# Designing a minibinder against Stage II sporulation protein E

The site on Stage II sporulation protein E poses a mixed chemical problem. It offers a strand with backbone groups available for hydrogen bonding, patches of oily side chains, and a rim carrying both positive and negative charges. A binder has to accommodate all three with one fold.

Target sequence: MNTDDKIKNLLIFSGTPSDSSEDFEYAEFFKNFVGKKIICGGSTASYISRELKIPIKMPNAKMSIDGLPPSFVMDGVNLVTEGVLTLSKAVEYLKTERVIGIDNPAGKLVEFLIDSDFISFVVGTGLNMNKINVLKLKSRKEIIDEIVLILQKKYSKKVSVQYIQ

Starting binder, 65 residues: QRRRRRRRKIEIYIDFNDDDSSAADPFFVAVVIAMQLFFRSRRKRRRRYAGVVRRLFERLERLAR

A model of the two together, with the target as the first chain:
């Protein structure tokens, strides 16, 4: 009955490929993954939703007190969040070791990360030109690379990263 | 017009911490390789590698920490 001793696997999709020709194959990989599954990014959720025919549902709560974009619900997916802002806040939580009990999308993401033994990131490298160019924000890749380093060095996690174009 | 840019959609990040010995380490390496093969492959071989990835993760979930 208790599964606390078992190896816990986590898959995170974030970012869309540059072209859509392989969207179905990526979505099928996500669907069939054995473990917990997370989507970080609206465009990422949209293509997975389209390919798998799983609707994106609005939650009752719209925004946390921390000002993060809301999370969403998709059947068969453990967490669906916005991308860059939520990932950036997760970096802050991981660095400061505030990793349990934070009731916002980044806090939930961090709880999944810390509860997992093997973490796999699949990162689309399609550009979102509007915010990165104007505000000089860190790219999705830069933020995820920082998360990966923190997870490996500070939390001793096994982490795999696949960048797709 | 393009590309000769080789399709470079996989960056492998295998970093073993020498302090992380466990029964799962060989399976983690196998999983990373299988995922690499899936994401580097074209449609012809992808179903095979997807099956390998799934079976490896199923085995991992049966291991105790």
């Amino acid at each position: 009955m208790n599964t606390d001793d078992k190896i816990k696997n986590l898959l995170i999709f974030s970012g869309t490929p540059s072209d859509s020709s392989e969207d179905f194959e990526y979505a099928e990989f996500f669907k069939n993954f054995v473990g917990k599954k997370i989507i970080c990014g609206g465009s990422t959720a949209s293509y997975i939703s389209r390919e798998l025919k799983i609707p994106i549902k609005m939650p009752n709560a719209k925004m946390s007190i921390d000002g993060l974009p809301p999370s969403f619900v998709m059947d068969g997916v453990n967490l669906v969040t916005e991308g860059v802002l939520t990932l950036s806040k997760a970096v802050e939580y991981l660095k400061t070791e505030r990793v349990i009990g934070i009731d916002n999308p980044a806090g939930k993401l961090v709880e999944f990360l810390i509860d997992s033994d093997f973490i796999s990131f699949v990162v689309g490298t399609g550009l979102n030109m509007n915010k990165i160019n104007v505000l000089k924000l860190k790219s999705r890749k830069e933020i995820i690379d920082e998360i990966v380093l923190i997870l490996q060095k500070k939390y001793s996690k096994k982490v795999s990263v696949q960048y797709i174009q | 017009q393009r590309r000769r840019r080789r399709r470079r959609k996989i960056e492998i990040y295998i970093d073993f911490n020498d302090d992380d010995s466990s029964a799962a380490d060989p399976f983690f390496v196998a999983v990373v390789i299988a995922m690499q093969l899936f994401f580097r492959s074209r449609r012809k071989r992808r179903r095979r590698y997807a099956g390998v990835v799934r079976r490896l993760f199923e085995r991992l979930e049966r291991l105790a920490r």

All structures here are computer models, and every effect on binding is predicted from them rather than measured. Each mutant is built on and compared with the current lead, initially the starting binder, and its edits are kept only if it does better.

## The binder's strand

What happens with Y13R and E61A? Binder Y13, on the strand, rests against target V148 and V161, while E61, on the second helix, meets target V34.

Result: The pair is predicted to be beneficial and becomes the current lead. R13 only grazes the tyrosine's former partners, and A61 lies loosely near target K6, I7 and N9. These faint contacts do not explain the gain.

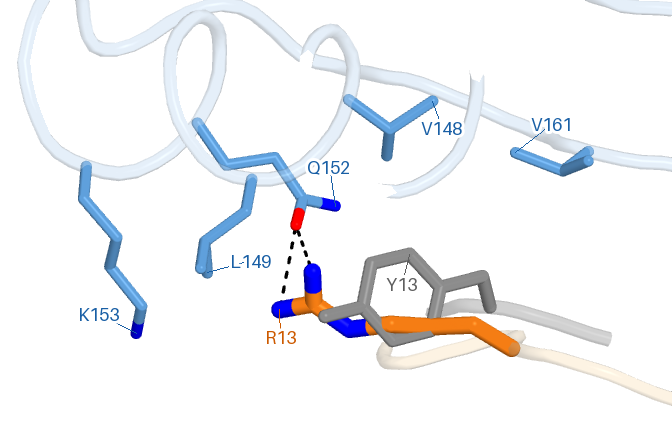
Y13R near target V148, Q152 and V161, with the old side chain gray, the new one orange and target residues blue. In every panel, a dashed line is a polar contact in that particular model; the discussion ignores those that don't recur across predictions.

How do I10V, D15Y and F38Y fare? Binder I10 brushes target Y163, D15 has no stable partner in the current lead, and F38, on the first helix, lies against target F29.

Result: This mutant is predicted to be deleterious. V10 meets target I164, Y15 reaches V148 and Q152, and Y38 adds a hydrogen bond to the target's E25 backbone. Binder R42 loses its salt bridge to target E22. More contacts need not mean a better fit.

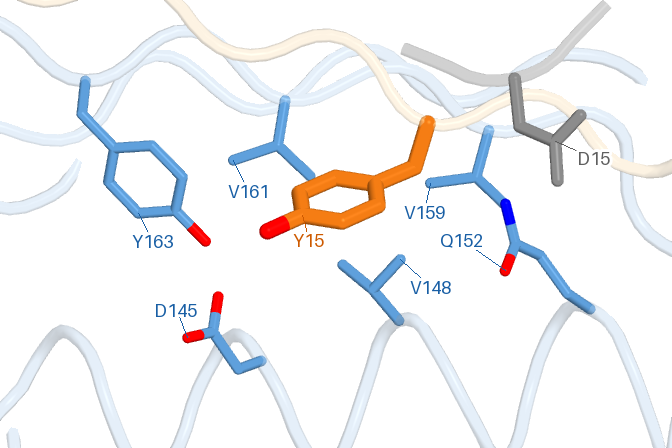
D15Y beside target V148, Q152 and V159.

What if I10V and D15Y come with I12T instead? Binder I12, also on the strand, has no consistent target contact.

Result: The prediction is beneficial, and all three edits carry forward. T12 hydrogen-bonds to target Q162. Y15 covers target V148, Q152 and V159 and pairs its backbone with V159, probably securing the strand. The R42 salt bridge disappears here too, so the different outcome points to gaining T12, keeping F38, or both.

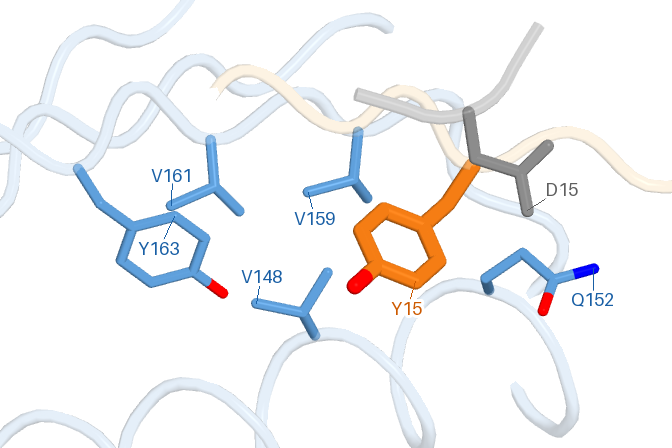
D15Y near target V148, Q152 and V159, with the old binder overlaid on the new pose.

What do Y15T and R43L do? Binder Y15 makes the contacts just described, and loop residue R43 forms a salt bridge with target E25.

Result: They are predicted to be strongly deleterious, leaving no reliable binding pose. Threonine is probably too short to replace the ring's packing, and leucine cannot form a salt bridge.

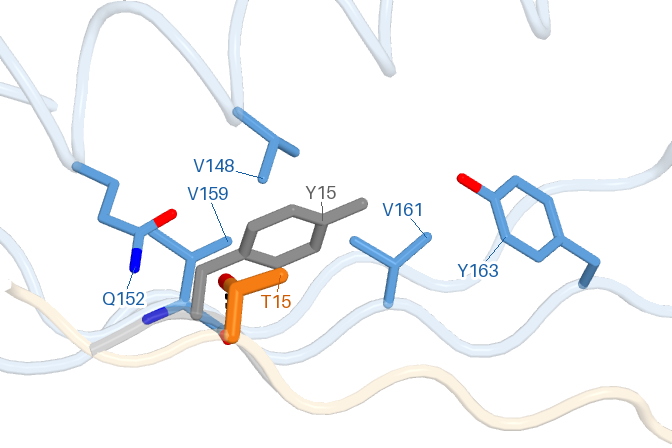
Y15T with target V148, Q152 and V159.

## The helices and the tail

What comes of M35A and F57M? Binder M35, on the first helix, contacts target F29, S120 and Q162. F57, on the second, contacts target N9 and F33.

Result: A strongly deleterious effect is predicted, and the model finds no convincing placement. Shortening one side chain and removing another's ring plausibly leaves the hydrophobic interface underfilled.

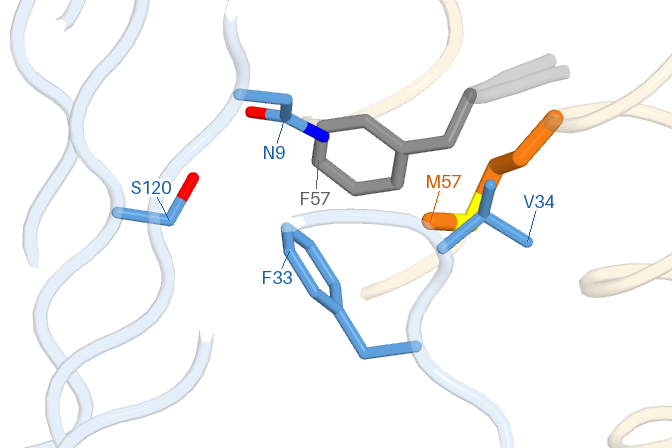
F57M beside target N9 and F33.

How about E11M, R13L and R65A? Binder E11 and R13 pair with the backbone of target Y163 and V161, respectively. Terminal R65 hydrogen-bonds to the target's D4–K6 backbone and forms a salt bridge with D117.

Result: The trio is predicted to be strongly deleterious. M11 and L13 preserve the backbone pairing, but A65 holds nothing steadily. Losing the tail's anchor is a likely cause, though it is not tested alone.

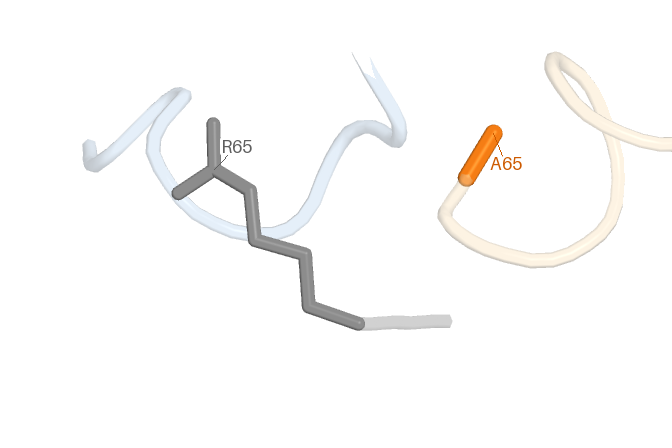
R65A, with the old binder overlaid on the new pose and no target residue close enough to draw.

What follows from F28Y, F39Y and A61L? Binder F28, on the first helix, lies against target F118 and K158–S160. F39 nestles among target Y26, F29, V122, Q162 and I164, and A61 skims K6, I7 and N9.

Result: The predicted effect is strongly deleterious, with no trustworthy pose. The added hydroxyls may be costly to bury, or the extra bulk may not fit.

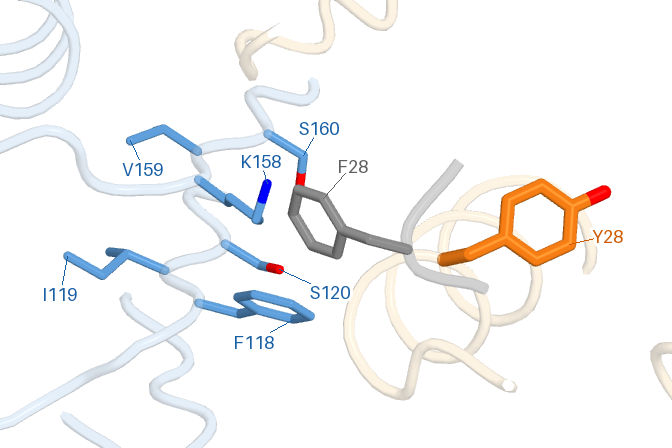
F28Y near target F118, K158 and S160.

What about D25V, V53N and F57M? Binder loop residue D25 forms a salt bridge with target K158. On the second helix, V53 touches target F29, and F57 touches N9 and F33.

Result: This combination is predicted to be strongly deleterious and yields no dependable complex. It removes a charge pair and a ring and puts a polar amide against F29, any of which could contribute.

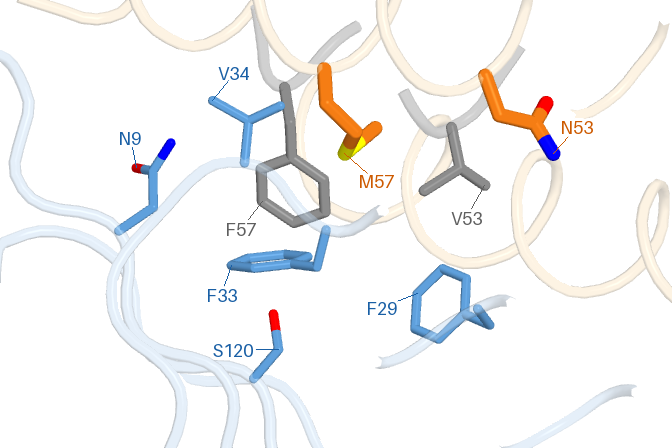
F57M and V53N near target N9, F29 and F33.

Do I33E and A64P change anything? Binder I33, on the first helix, has no lasting target contact, and A64, in the tail, grazes target D5, K6 and I7.

Result: Together they are predicted to be beneficial and join the current lead. Neither gains a contact, so the reason is uncertain. Elsewhere, binder Y15 gains target V161, binder F16 gains target F118, and binder F28 gains target I7, while a few other contacts fade. Proline may stiffen the tail, and glutamate may suit a position facing solvent.

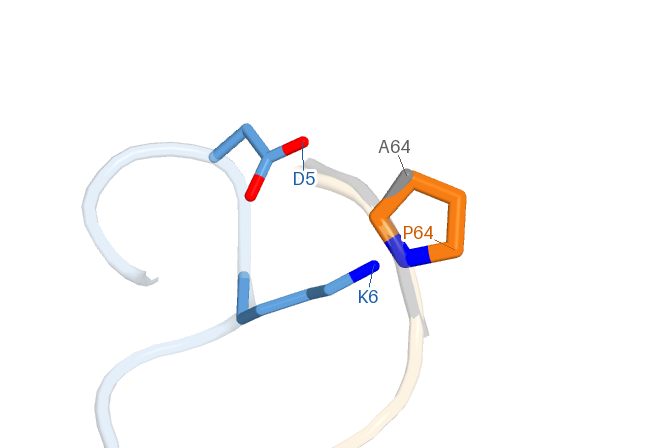
A64P beside target D5 and K6.

## The hydrophobic face and its rim

How do V31M and F39R play out? Binder V31, on the first helix, touches target F118, and F39 occupies the pocket around target Y26, F29 and V122.

Result: The mutant is predicted to be strongly deleterious and has no credible pose. Burying arginine's charge in a largely nonpolar pocket is a likely cost, and methionine may add crowding.

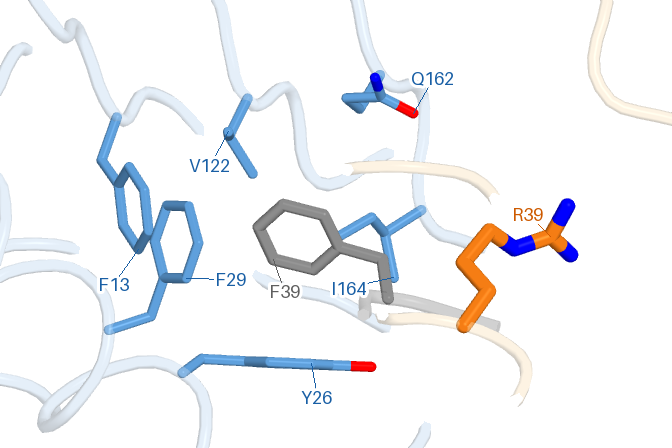
F39R among target Y26, F29, V122 and I164, with the mutant overlaid on the earlier pose.

What happens with A61R and P64D? Binder A61 and P64 both sit lightly against the target's K6 and I7.

Result: The prediction is strongly deleterious. R61 hydrogen-bonds to the target's N32 backbone and D64 forms a salt bridge with target K6, but the pose shifts and binder Y15 loses target L149. The new polar contacts seem to come at the expense of the overall fit.

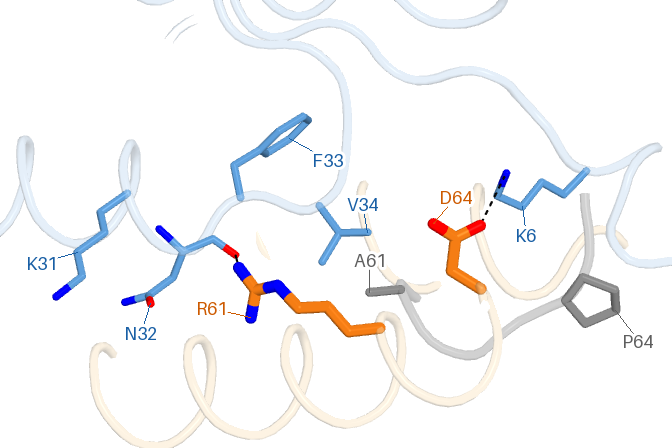
A61R and P64D near target K6, N32 and V34, with the old binder overlaid on the new pose.

What do V31I, M35I and R62K bring? Binder V31 contacts target F118, M35 contacts F29 and S120, and R62 just reaches K6.

Result: Despite their conservative chemistry, these edits are predicted to be strongly deleterious. I31 loses target F118, as do binder F16 and V32. I35 trades target S120 for Q162, and K62 changes little. Side-chain shape appears to matter here as well as hydrophobicity.

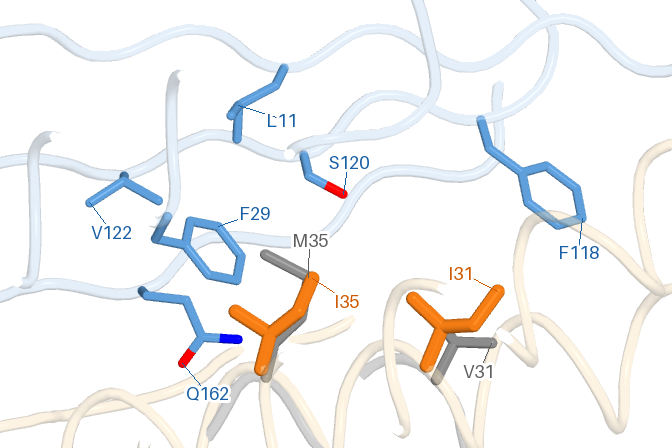
M35I and V31I near target F29, F118 and S120.

What is the effect of R13D and E58I? Binder R13 pairs with the target's V161 backbone and lies on Y163, close to the like charge of K141. E58, on the second helix, touches target V34.

Result: A deleterious effect is predicted. I58 keeps its contact, but D13 loses the pairing and packing, and binder Y15 loses target V148 and L149. Removing the like charge apparently does not make up for a looser strand.

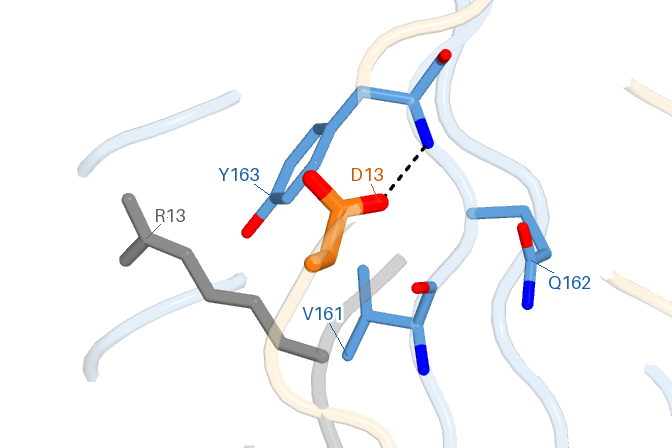
D13 replacing R13 (R13D) beside target V161 and Y163.

How do R62N and P64G compare with the current lead? Binder R62 brushes target K6, and P64 brushes D5, K6 and I7.

Result: They are predicted to be deleterious. Local contacts hardly change, but the three gained alongside I33E and A64P vanish. That fits the idea that a stiffer tail helps, without proving it.

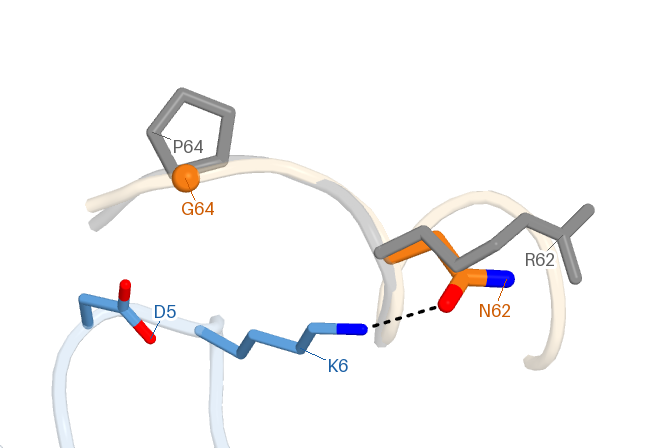
P64G and R62N beside target D5 and K6.

What about F57W and A61L? Binder F57 now spans target N9, F33 and F118, while A61 makes only glancing contacts.

Result: The pair is predicted to be deleterious. W57 retains only target F33, and L61 presses against N9 and V34. The larger side chains may nudge the helix out of position.

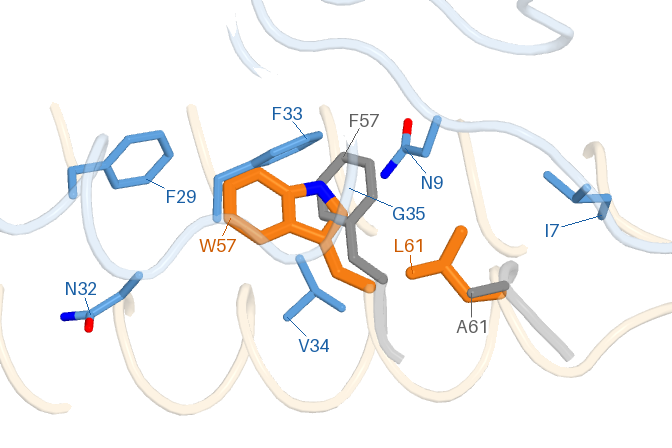
F57W and A61L near target N9, F33 and V34.

## The patch around target F29

What comes of V10I and F38D? Binder V10 skims target Q162 and Y163, and F38 lies against target F29.

Result: This mutant is predicted to be strongly deleterious, with no well-defined pose. Earlier designs docked with I10, so the charged aspartate facing an aromatic ring is the likelier cause.

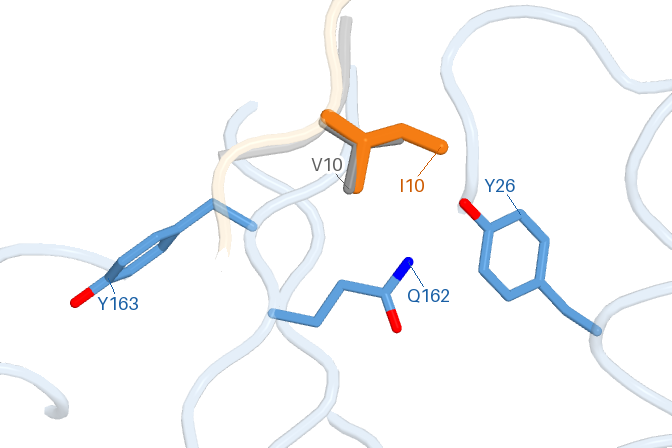
V10I near target Y26, Q162 and Y163.

How do R13I, F38M and F57L fare? Binder R13 holds target V161 and Y163, F38 touches F29, and F57 touches N9, F33 and F118.

Result: The predicted outcome is strongly deleterious. M38 still meets target F29, but I13 loses the backbone pairing, and L57 exchanges target N9 and F118 for V34. Weakening both strand and helix contacts probably adds up.

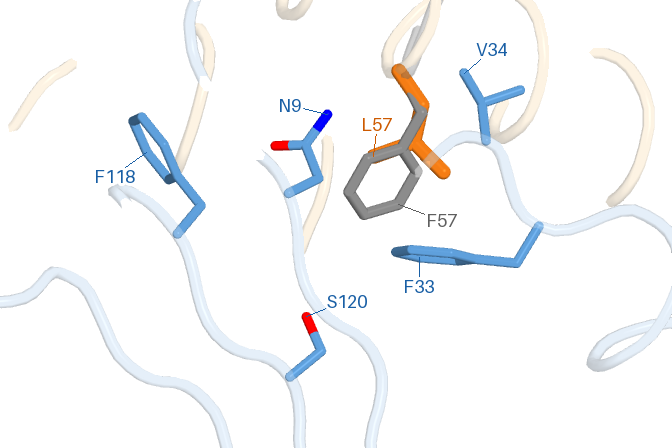
F57L near target N9, F33, V34 and F118.

What happens with F38M and F39M? Both binder rings contact target F29, and F39 also reaches Y26, V122, Q162 and I164.

Result: The edits are predicted to be strongly deleterious, and the pose moves. M38 spreads onto target E25 and E28, while M39 keeps only Y26 of its old partners and turns toward E22 and E25. Flexible methionines seem unable to seat the helix as the rings do.

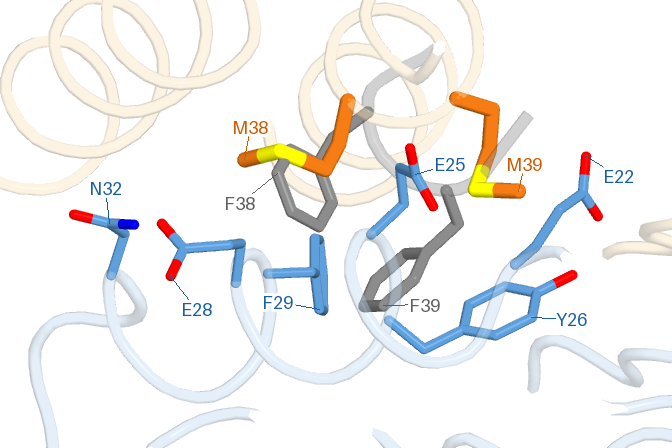
F39M and F38M near target E25, Y26 and F29, with the old binder overlaid on the new pose.

## What this target wants from a binder

The best design carries I10V, I12T, Y13R, D15Y, I33E, E61A and A64P. It has a confidently modelled interface and is predicted to bind far better than the start.

Final sequence: QRRRRRRRKVETRIYFNDDDSSAADPFFVAVVEAMQLFFRSRRKRRRRYAGVVRRLFERLARLPR

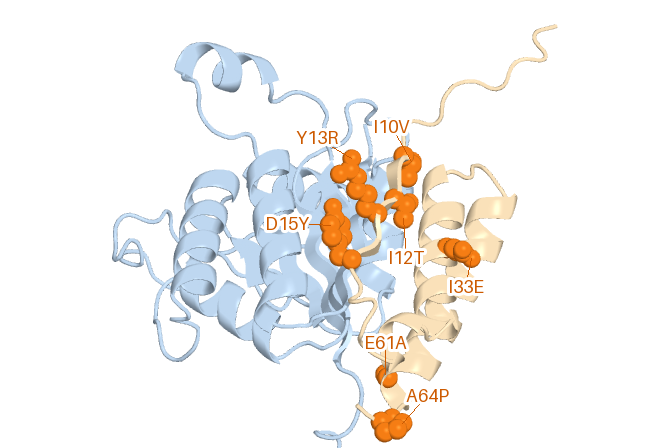
The final complex, with the target pale blue, the binder pale orange and side chains that differ from the start as orange spheres.

The predictions favor a binder strand paired with the target's V159–Q165 backbone, with a small hydrogen-bonding side chain at position 12, arginine at 13 and an aromatic ring at 15. On the helices, they favor phenylalanine at 28, 38, 39 and 57, supported by V31, M35 and V53, to cover target F29, F33, F118 and the pocket by V122. Toward the tail, they favor a small residue at 61, proline at 64 and arginine at 65 to meet target D117.

Because the edits come in groups, each preference is an inference. The predictions argue against charges or hydroxyls in the aromatic patches, reshaping their side chains, adding bulk at 61, and gaining a salt bridge at the rim by sacrificing the central packing.